The starting design was a three-helix minibinder against Coprothermobacter RuvA, a subunit of the Holliday junction branch migration complex.

Target sequence: MLLKVSGTLSQEDESYWFSLKTGLSIEVTRCTTRAGDGEYLFFVSFDNDIRVFVFSNKEEFGLFQVLKNVKGVGNIKASRILSLYDVQQLLNMIKAGDEHELALLPGIGERTAKRIVAELSGRLTHTRHDFDNDFMEVVNAACDLGYERNVVTELLNGSSEWRDKTLEDALRWVIRELNKKA

Starting binder: REERFRNAARFLTQKLLQALINGESGGPSIIEALRDFFEDMGLTPEEAEEVFDQALEFLERAIRR

In silico complex, binder last:
Amino acid sequence: MLLKVSGTLSQEDESYWFSLKTGLSIEVTRCTTRAGDGEYLFFVSFDNDIRVFVFSNKEEFGLFQVLKNVKGVGNIKASRILSLYDVQQLLNMIKAGDEHELALLPGIGERTAKRIVAELSGRLTHTRHDFDNDFMEVVNAACDLGYERNVVTELLNGSSEWRDKTLEDALRWVIRELNKKA
Amino acid sequence: REERFRNAARFLTQKLLQALINGESGGPSIIEALRDFFEDMGLTPEEAEEVFDQALEFLERAIRR
């Protein structure tokens, strides 16, 4: 679930902070090459602890969701990739089959870099730079709530009712539909 | 069970952050409104309380003036 937020993304020491117009600041993990004033997107995650990931656009979030699910990559390695390479740079690497630059990143190596290129290539053969972000957001959010991906995917493909809803309302619809069938 | 708990904590934290970003002071009312949502997910009252604690602990740790 993405939150739109206006403010300032900046680095202080080894941490990134997002300053709200209200005067408060939030510690964030950078998933964009952008910095400074603007409109950003927040994604809240809970692995070992709760973290806020920040993106400059939905394309970055779409790539993040693909990257974090690649074996050997997680939220932190995905964020590092997106902090160093913009969407177009990543797409150019994939198009060229050039995983060598990714393999030089700490913790990635050649094996994981090949997995990244393969996974992104498979996704891009269906649309150039377009992901079905609404579909992916609902599926990922429902899976984050503990529902099985195959079951949620089949439900969403079988109806368009959820597409006219906010993400929260679509999730409520998914929960209610799956409880009916149970 | 562990995944469902973590995801509920993420969801609550995101709602509280959204209220903070918008300048709203409705933290307690957000918690009340989400109670039915957590029950629909199958959380016990004890699990729901622990979810609230996780979200509040994050806000106290990660937010500053």

The binder's first helix lay across a hydrophobic surface formed by the target's Met1, Leu3, Val44 and Phe46. Its second helix met the target's Arg172 and Ile175, and its tail ran along a target strand from Leu24 to Glu27. All structures and binding effects here were computed, not measured. Each step mutated the best binder so far, called the reference.

The first step was Arg4→Met + Arg10→Phe + Ala55→Glu + Arg64→Phe. Arg10 and Arg64 had formed salt bridges with the target's Asp144 and Glu12, while the other two made only glancing contact. Predicted binding dropped sharply. No reliable pose emerged, and no single mutation could be blamed.

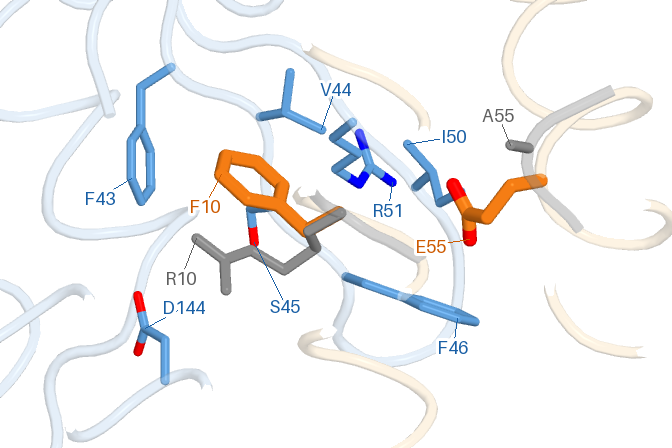
Arg10→Phe and Ala55→Glu overlaid on the earlier pose, with old side chains gray, new ones orange and target residues, including Phe46, Ile50 and Asp144, blue. Dashes in these pictures mark polar contacts in a single prediction; the discussion ignores those that don't recur across predictions.

Once Ala55→Ser was introduced, at a position grazing the target's Ile50, the modelled binder was neither tighter nor weaker. Serine grazed the same residue, suggesting room for either small side chain. The reference stayed.

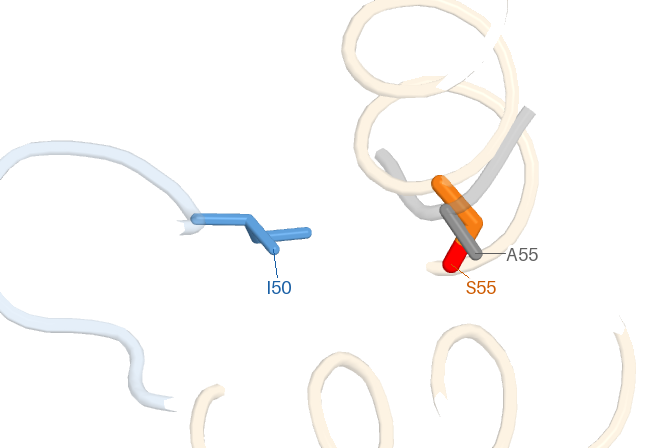
Ala55→Ser beside the target's Ile50.

Phe11→Met + Lys15→Leu + Gln18→Glu + Ile21→Phe altered first-helix contacts with the target's Met1, Glu168, Leu3 and Val5, respectively. This pushed predicted binding far downward. With no dependable pose, the cause remained unclear.

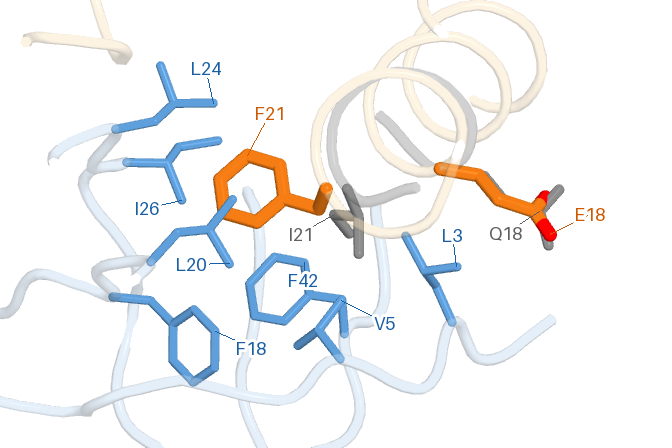
Ile21→Phe and Gln18→Glu near the target's Leu3, Val5 and Phe42.

Next came Gln14→Phe + Asp40→Glu + Ala55→Leu + Arg61→Gln. Gln14 had hydrogen-bonded to the target's Met1 backbone and packed against Leu3 and Val44; the others were peripheral. Computed binding fell steeply. Glu40 gained a salt bridge to the target's Arg176, but Phe14 lost the hydrogen bond and Val44, perhaps because its ring fitted poorly.

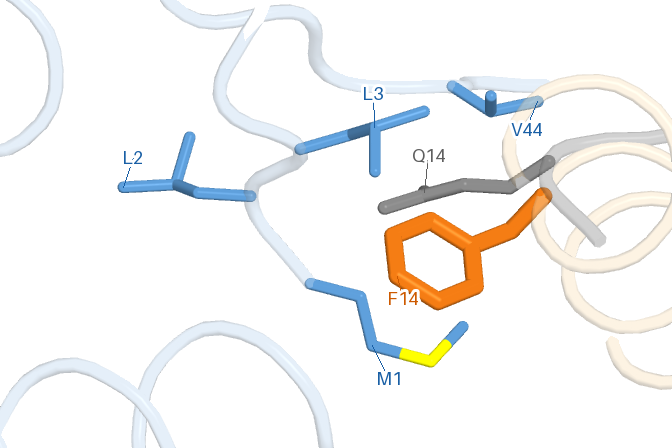
Gln14→Phe among the target's Met1, Leu3 and Val44.

With Asn22→Asp, at a position lacking steady target contact, the binder became tighter in the prediction and was adopted as the reference. Aspartate made no steady contact either, so the contacts did not explain the gain.

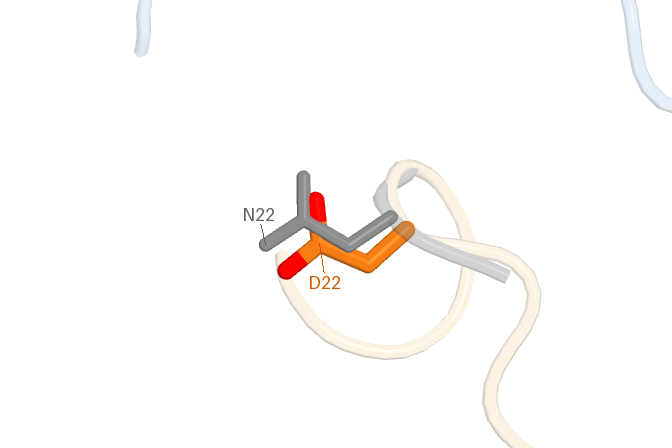
Asn22→Asp, with no target residue close enough to draw.

In Ala9→Pro + Arg10→Leu + Arg64→Phe + Arg65→Glu, the first two positions had rested on the target's Phe46, Arg64 had paired with its Glu12, and Arg65 had brushed its Leu24. The combination drove expected binding far down. No convincing pose remained, possibly because proline disrupted the first helix.

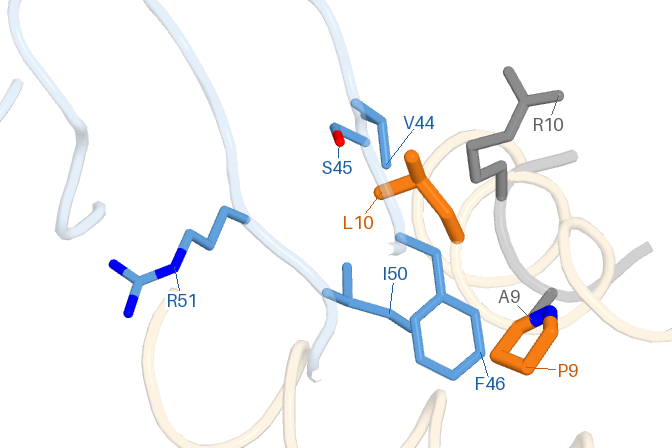
Arg10→Leu and Ala9→Pro overlaid on the earlier pose near the target's Val44 and Phe46.

Gln14→Val + Gln54→Ile + Phe58→Tyr + Ile63→Val replaced residues touching the target's Met1, Phe46, Ile50 and Leu24, respectively. Predicted binding went down. The pose shifted, and although Val14 reached the target's Val44 and Phe46, Ile54 and Val63 had no steady contact, which may have outweighed that gain.

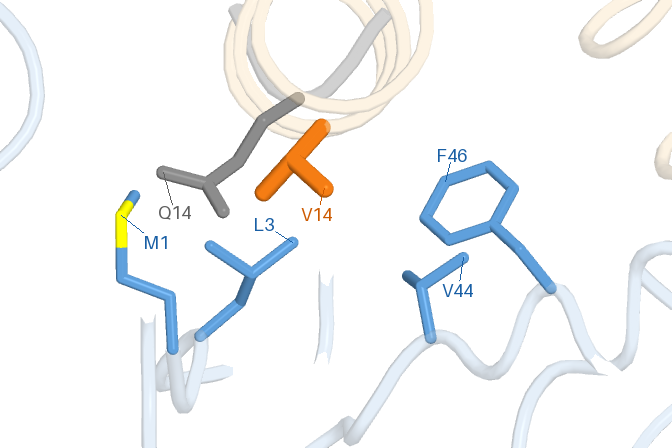
Gln14→Val near the target's Met1, Leu3, Val44 and Phe46, with the old binder overlaid on the new pose.

Gln14→Val + Arg61→Lys + Ala62→Ile + Ile63→Val repeated both valines with different partners. Arg61 had skimmed the target's Asp49, and Ala62 had bonded backbone to backbone with its Glu27. Once these were in, the modelled binder was tighter, and it became the reference. Lys61 formed a salt bridge with the target's Asp49, while Ile62 kept the backbone bond and added packing against Ile26 and Ile50. Val14 again occupied the hydrophobic patch. Since the valines appeared in both steps, their partners probably made the difference.

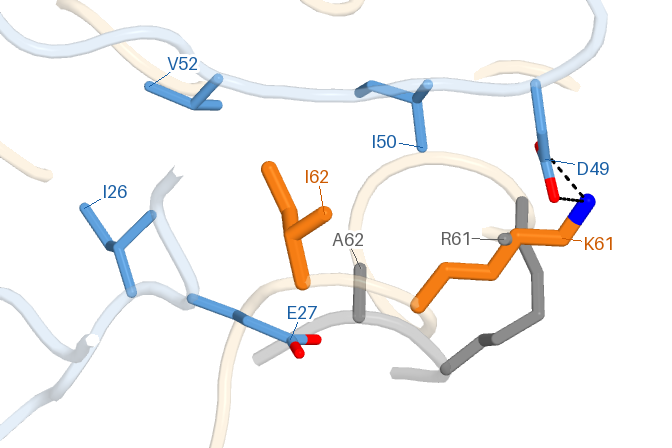
Ala62→Ile and Arg61→Lys near the target's Ile26, Asp49 and Ile50, with the old binder overlaid on the new pose.

Leu34→Ile, at a second-helix position without steady target contact, left predicted binding essentially where it was. Isoleucine also stayed clear of the target, and the reference was kept.

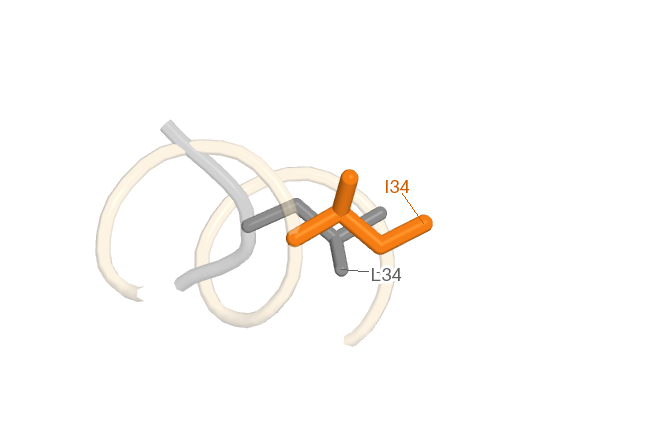
Leu34→Ile, with no target residue within drawing range.

The next step was Arg4→Lys + Arg10→Gly + Phe11→His + Lys61→Arg. Phe11 now nestled among the target's Met1, Leu145, Leu171 and Ile175, and Arg10 bonded to its Leu145 backbone. Arg4 touched the target's Ala182, and Lys61 its Asp49. Computed binding plunged. Arg61 preserved the salt bridge, but Gly10 barely reached the target and His11 retained only Leu145. A smaller, more polar ring likely suited this greasy pocket poorly.

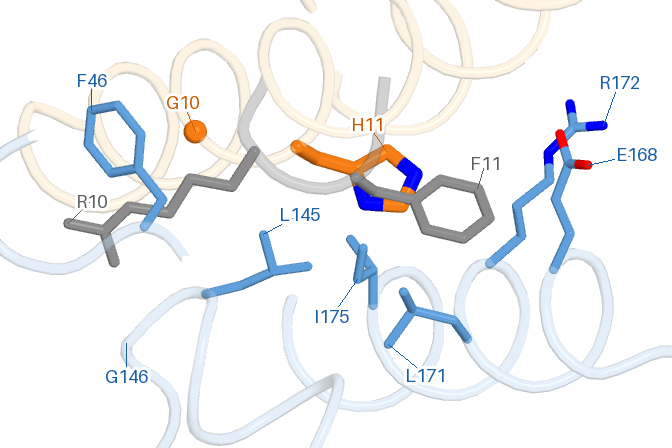
Phe11→His and Arg10→Gly near the target's Phe46, Leu145, Leu171 and Ile175.

Asn7→Glu + Arg10→Phe + Gln18→Phe + Met41→Asp changed residues lying against the target's Tyr147, Leu145, Leu3 and Ile175, respectively. The binder became much weaker in the prediction. Both phenylalanines found packing, but Phe10 lacked the backbone hydrogen bond, Glu7 hardly touched the target and Asp41 lost its hold. These losses plausibly outweighed the added hydrophobic surface.

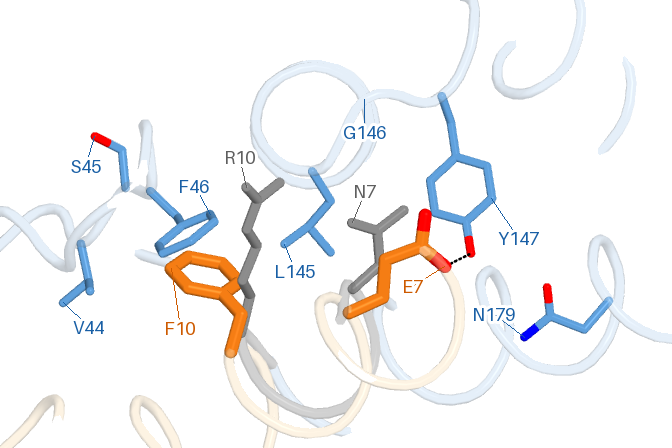
Arg10→Phe and Asn7→Glu near the target's Phe46, Leu145 and Tyr147.

Before Lys15→Leu + Gln18→Arg + Leu43→Tyr, Lys15 had paired with the target's Glu168, Gln18 had touched its Leu3, and Leu43 had no steady partner. The trio pushed predicted binding upward and was carried forward. Arg18 took over the salt bridge while still touching the target's Leu3, Leu15 packed against Glu168, and Tyr43 hydrogen-bonded to Asn179. The binder's Glu24 also engaged the target's Lys21 loop. The wider interface probably helped, though no mutation was tested alone.

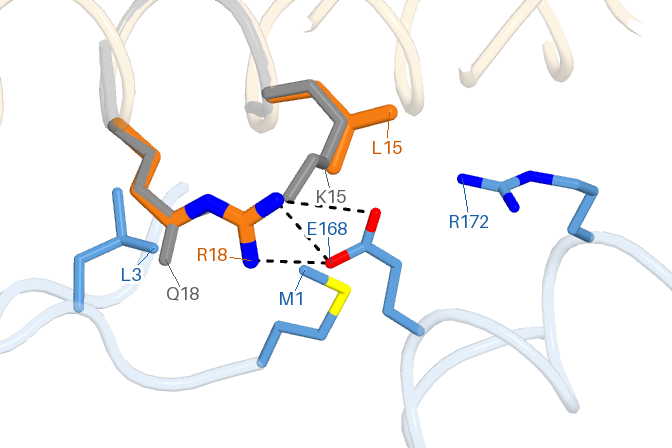
Lys15→Leu and Gln18→Arg near the target's Leu3 and Glu168.

Phe11→Met + Thr13→Met + Tyr43→Arg involved the pocket residue and the contacts with the target's Phe46 and Asn179. Expected binding fell a long way. Met13 added the target's Ile50, but Met11 lost Met1, Glu168 and Arg172, and Arg43 made no steady contact. A flexible chain may have filled the pocket less well than the ring.

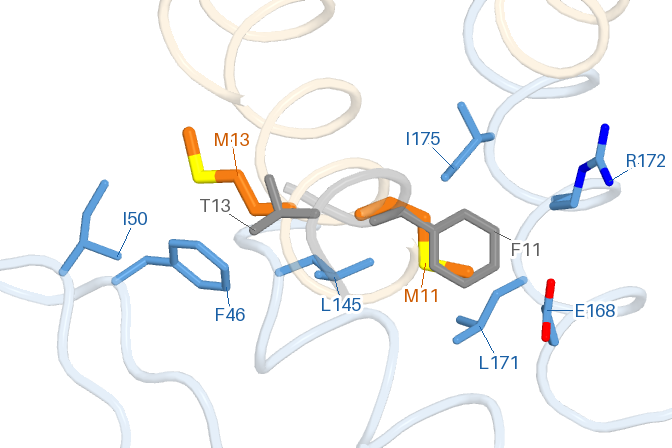
Phe11→Met and Thr13→Met near the target's Phe46, Ile50, Leu145 and Leu171.

Phe11→Ile + Thr13→Val + Leu17→Met revisited two of those positions and added Leu17, which had lain on the target's Leu3 and Ile26. The modelled binder became far weaker. Val13 kept the target's Phe46, but Met17 lost Ile26 and Ile11 had no steady contact, suggesting that hydrophobicity without the ring's size and shape was insufficient.

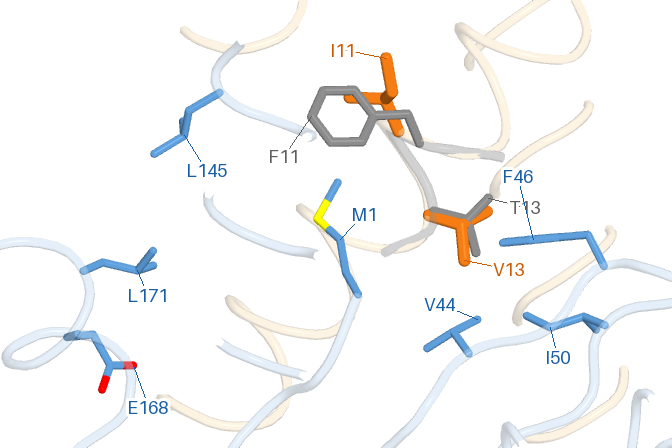
Phe11→Ile and Thr13→Val near the target's Met1, Phe46 and Leu145.

Phe58→Asn removed a ring that had packed against the target's Phe46 and Ile50. It moved predicted binding very little, and the reference stood. Asparagine still touched Ile50, and new backbone hydrogen bonds from the binder to the target's Arg172 may have compensated.

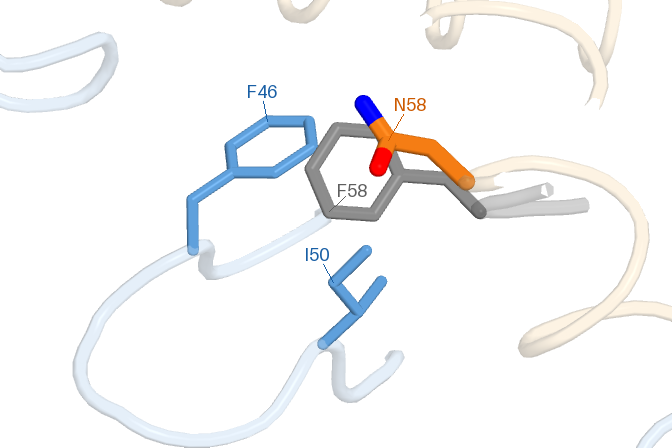
Phe58→Asn beside the target's Phe46 and Ile50.

In Asn7→Tyr + Ile21→Arg + Glu24→Asp + Arg64→Met, the old residues had met the target's Tyr147, Val5 and Phe42, Lys21 loop, and Glu12, respectively. Computed binding declined heavily. Tyr7 preserved its position's contacts, but Arg21 lost the target's Phe42, Asp24 let go of the loop and Met64 lost the salt bridge. Placing a charge on a hydrophobic patch was one likely cost.

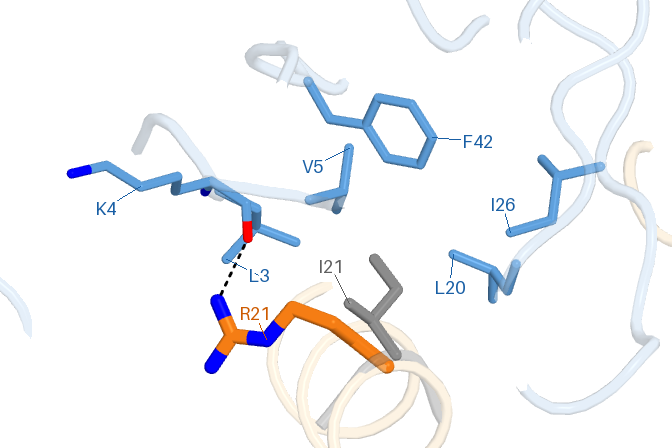
Ile21→Arg near the target's Lys4, Val5 and Phe42.

Once Leu17→Asp replaced the side chain resting on the target's Leu3 and Ile26, the binder was predicted to be far weaker. No credible pose survived this single mutation, probably because burying a carboxylate among hydrocarbon side chains is costly.

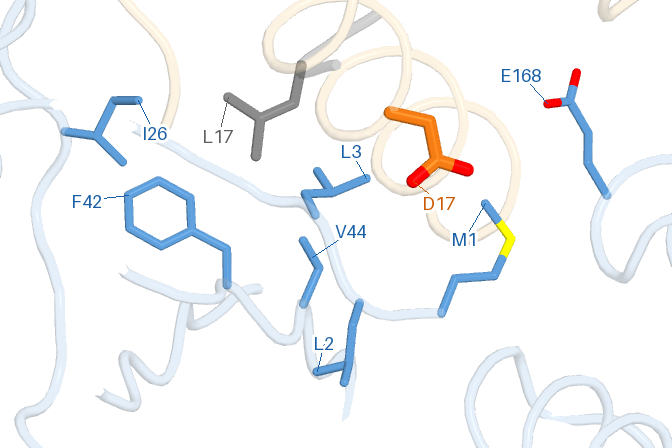
Leu17→Asp overlaid on the earlier pose near the target's Leu3, Ile26 and Phe42.

Arg64→Asn changed a residue that had paired with the target's Glu12, packed on Trp17 and bonded to the Ser25 backbone. Predicted binding basically stayed put, as did the reference. Asn64 kept none of those contacts, but the binder's Arg65 formed a salt bridge with the target's Glu27, perhaps making up for them.

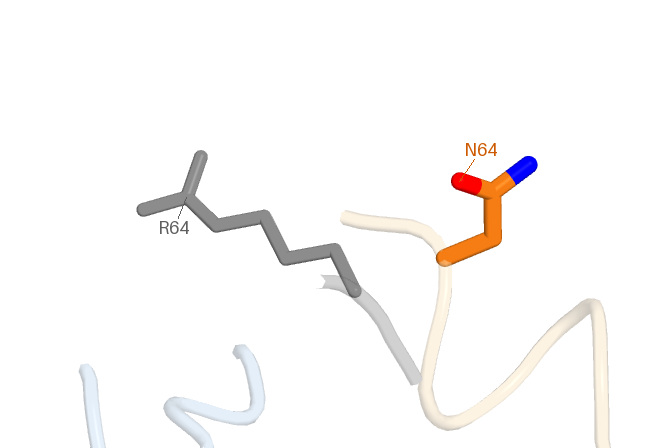
Arg64→Asn with the old binder overlaid on the new pose and no target residue close enough to draw.

The best design carried Gln14→Val + Lys15→Leu + Gln18→Arg + Asn22→Asp + Leu43→Tyr + Arg61→Lys + Ala62→Ile + Ile63→Val. It had a confidently modelled interface and far better predicted binding than the start.

Final binder: REERFRNAARFLTVLLLRALIDGESGGPSIIEALRDFFEDMGYTPEEAEEVFDQALEFLEKIVRR

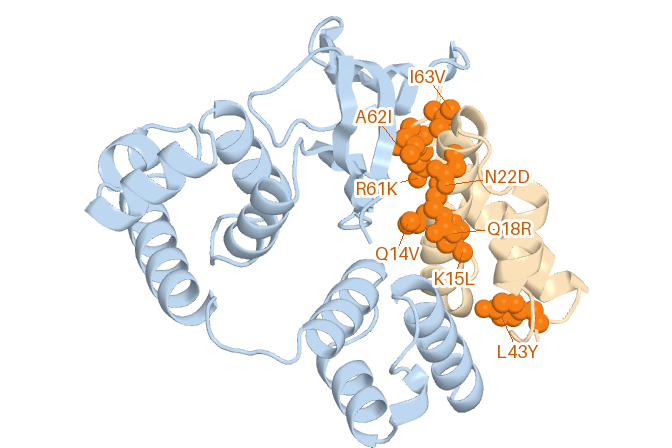
The final complex, with the target pale blue, the binder pale orange and side chains differing from the start as orange spheres.

The predictions favored a hydrophobic face on the binder's first helix: phenylalanine at 11 for the target's Leu145 pocket, compact valine at 14, leucine at 17 and isoleucine at 21. Around it, they favored Arg10 bonding to the target's backbone, positive charges at 18 and 61 for its Glu168 and Asp49, Met41 and Tyr43 against its C-terminal helix, and Ile62 against its Ile50. Most of this evidence came from grouped mutations. Asp22 helped on its own for unexplained reasons, while positions 34, 55, 58 and 64 each tolerated the single replacement tried. The clearest thing to avoid was aspartate at 17; charge at 21, proline in the first helix and replacement of Arg10 or Phe11 appeared only in designs predicted to bind far worse.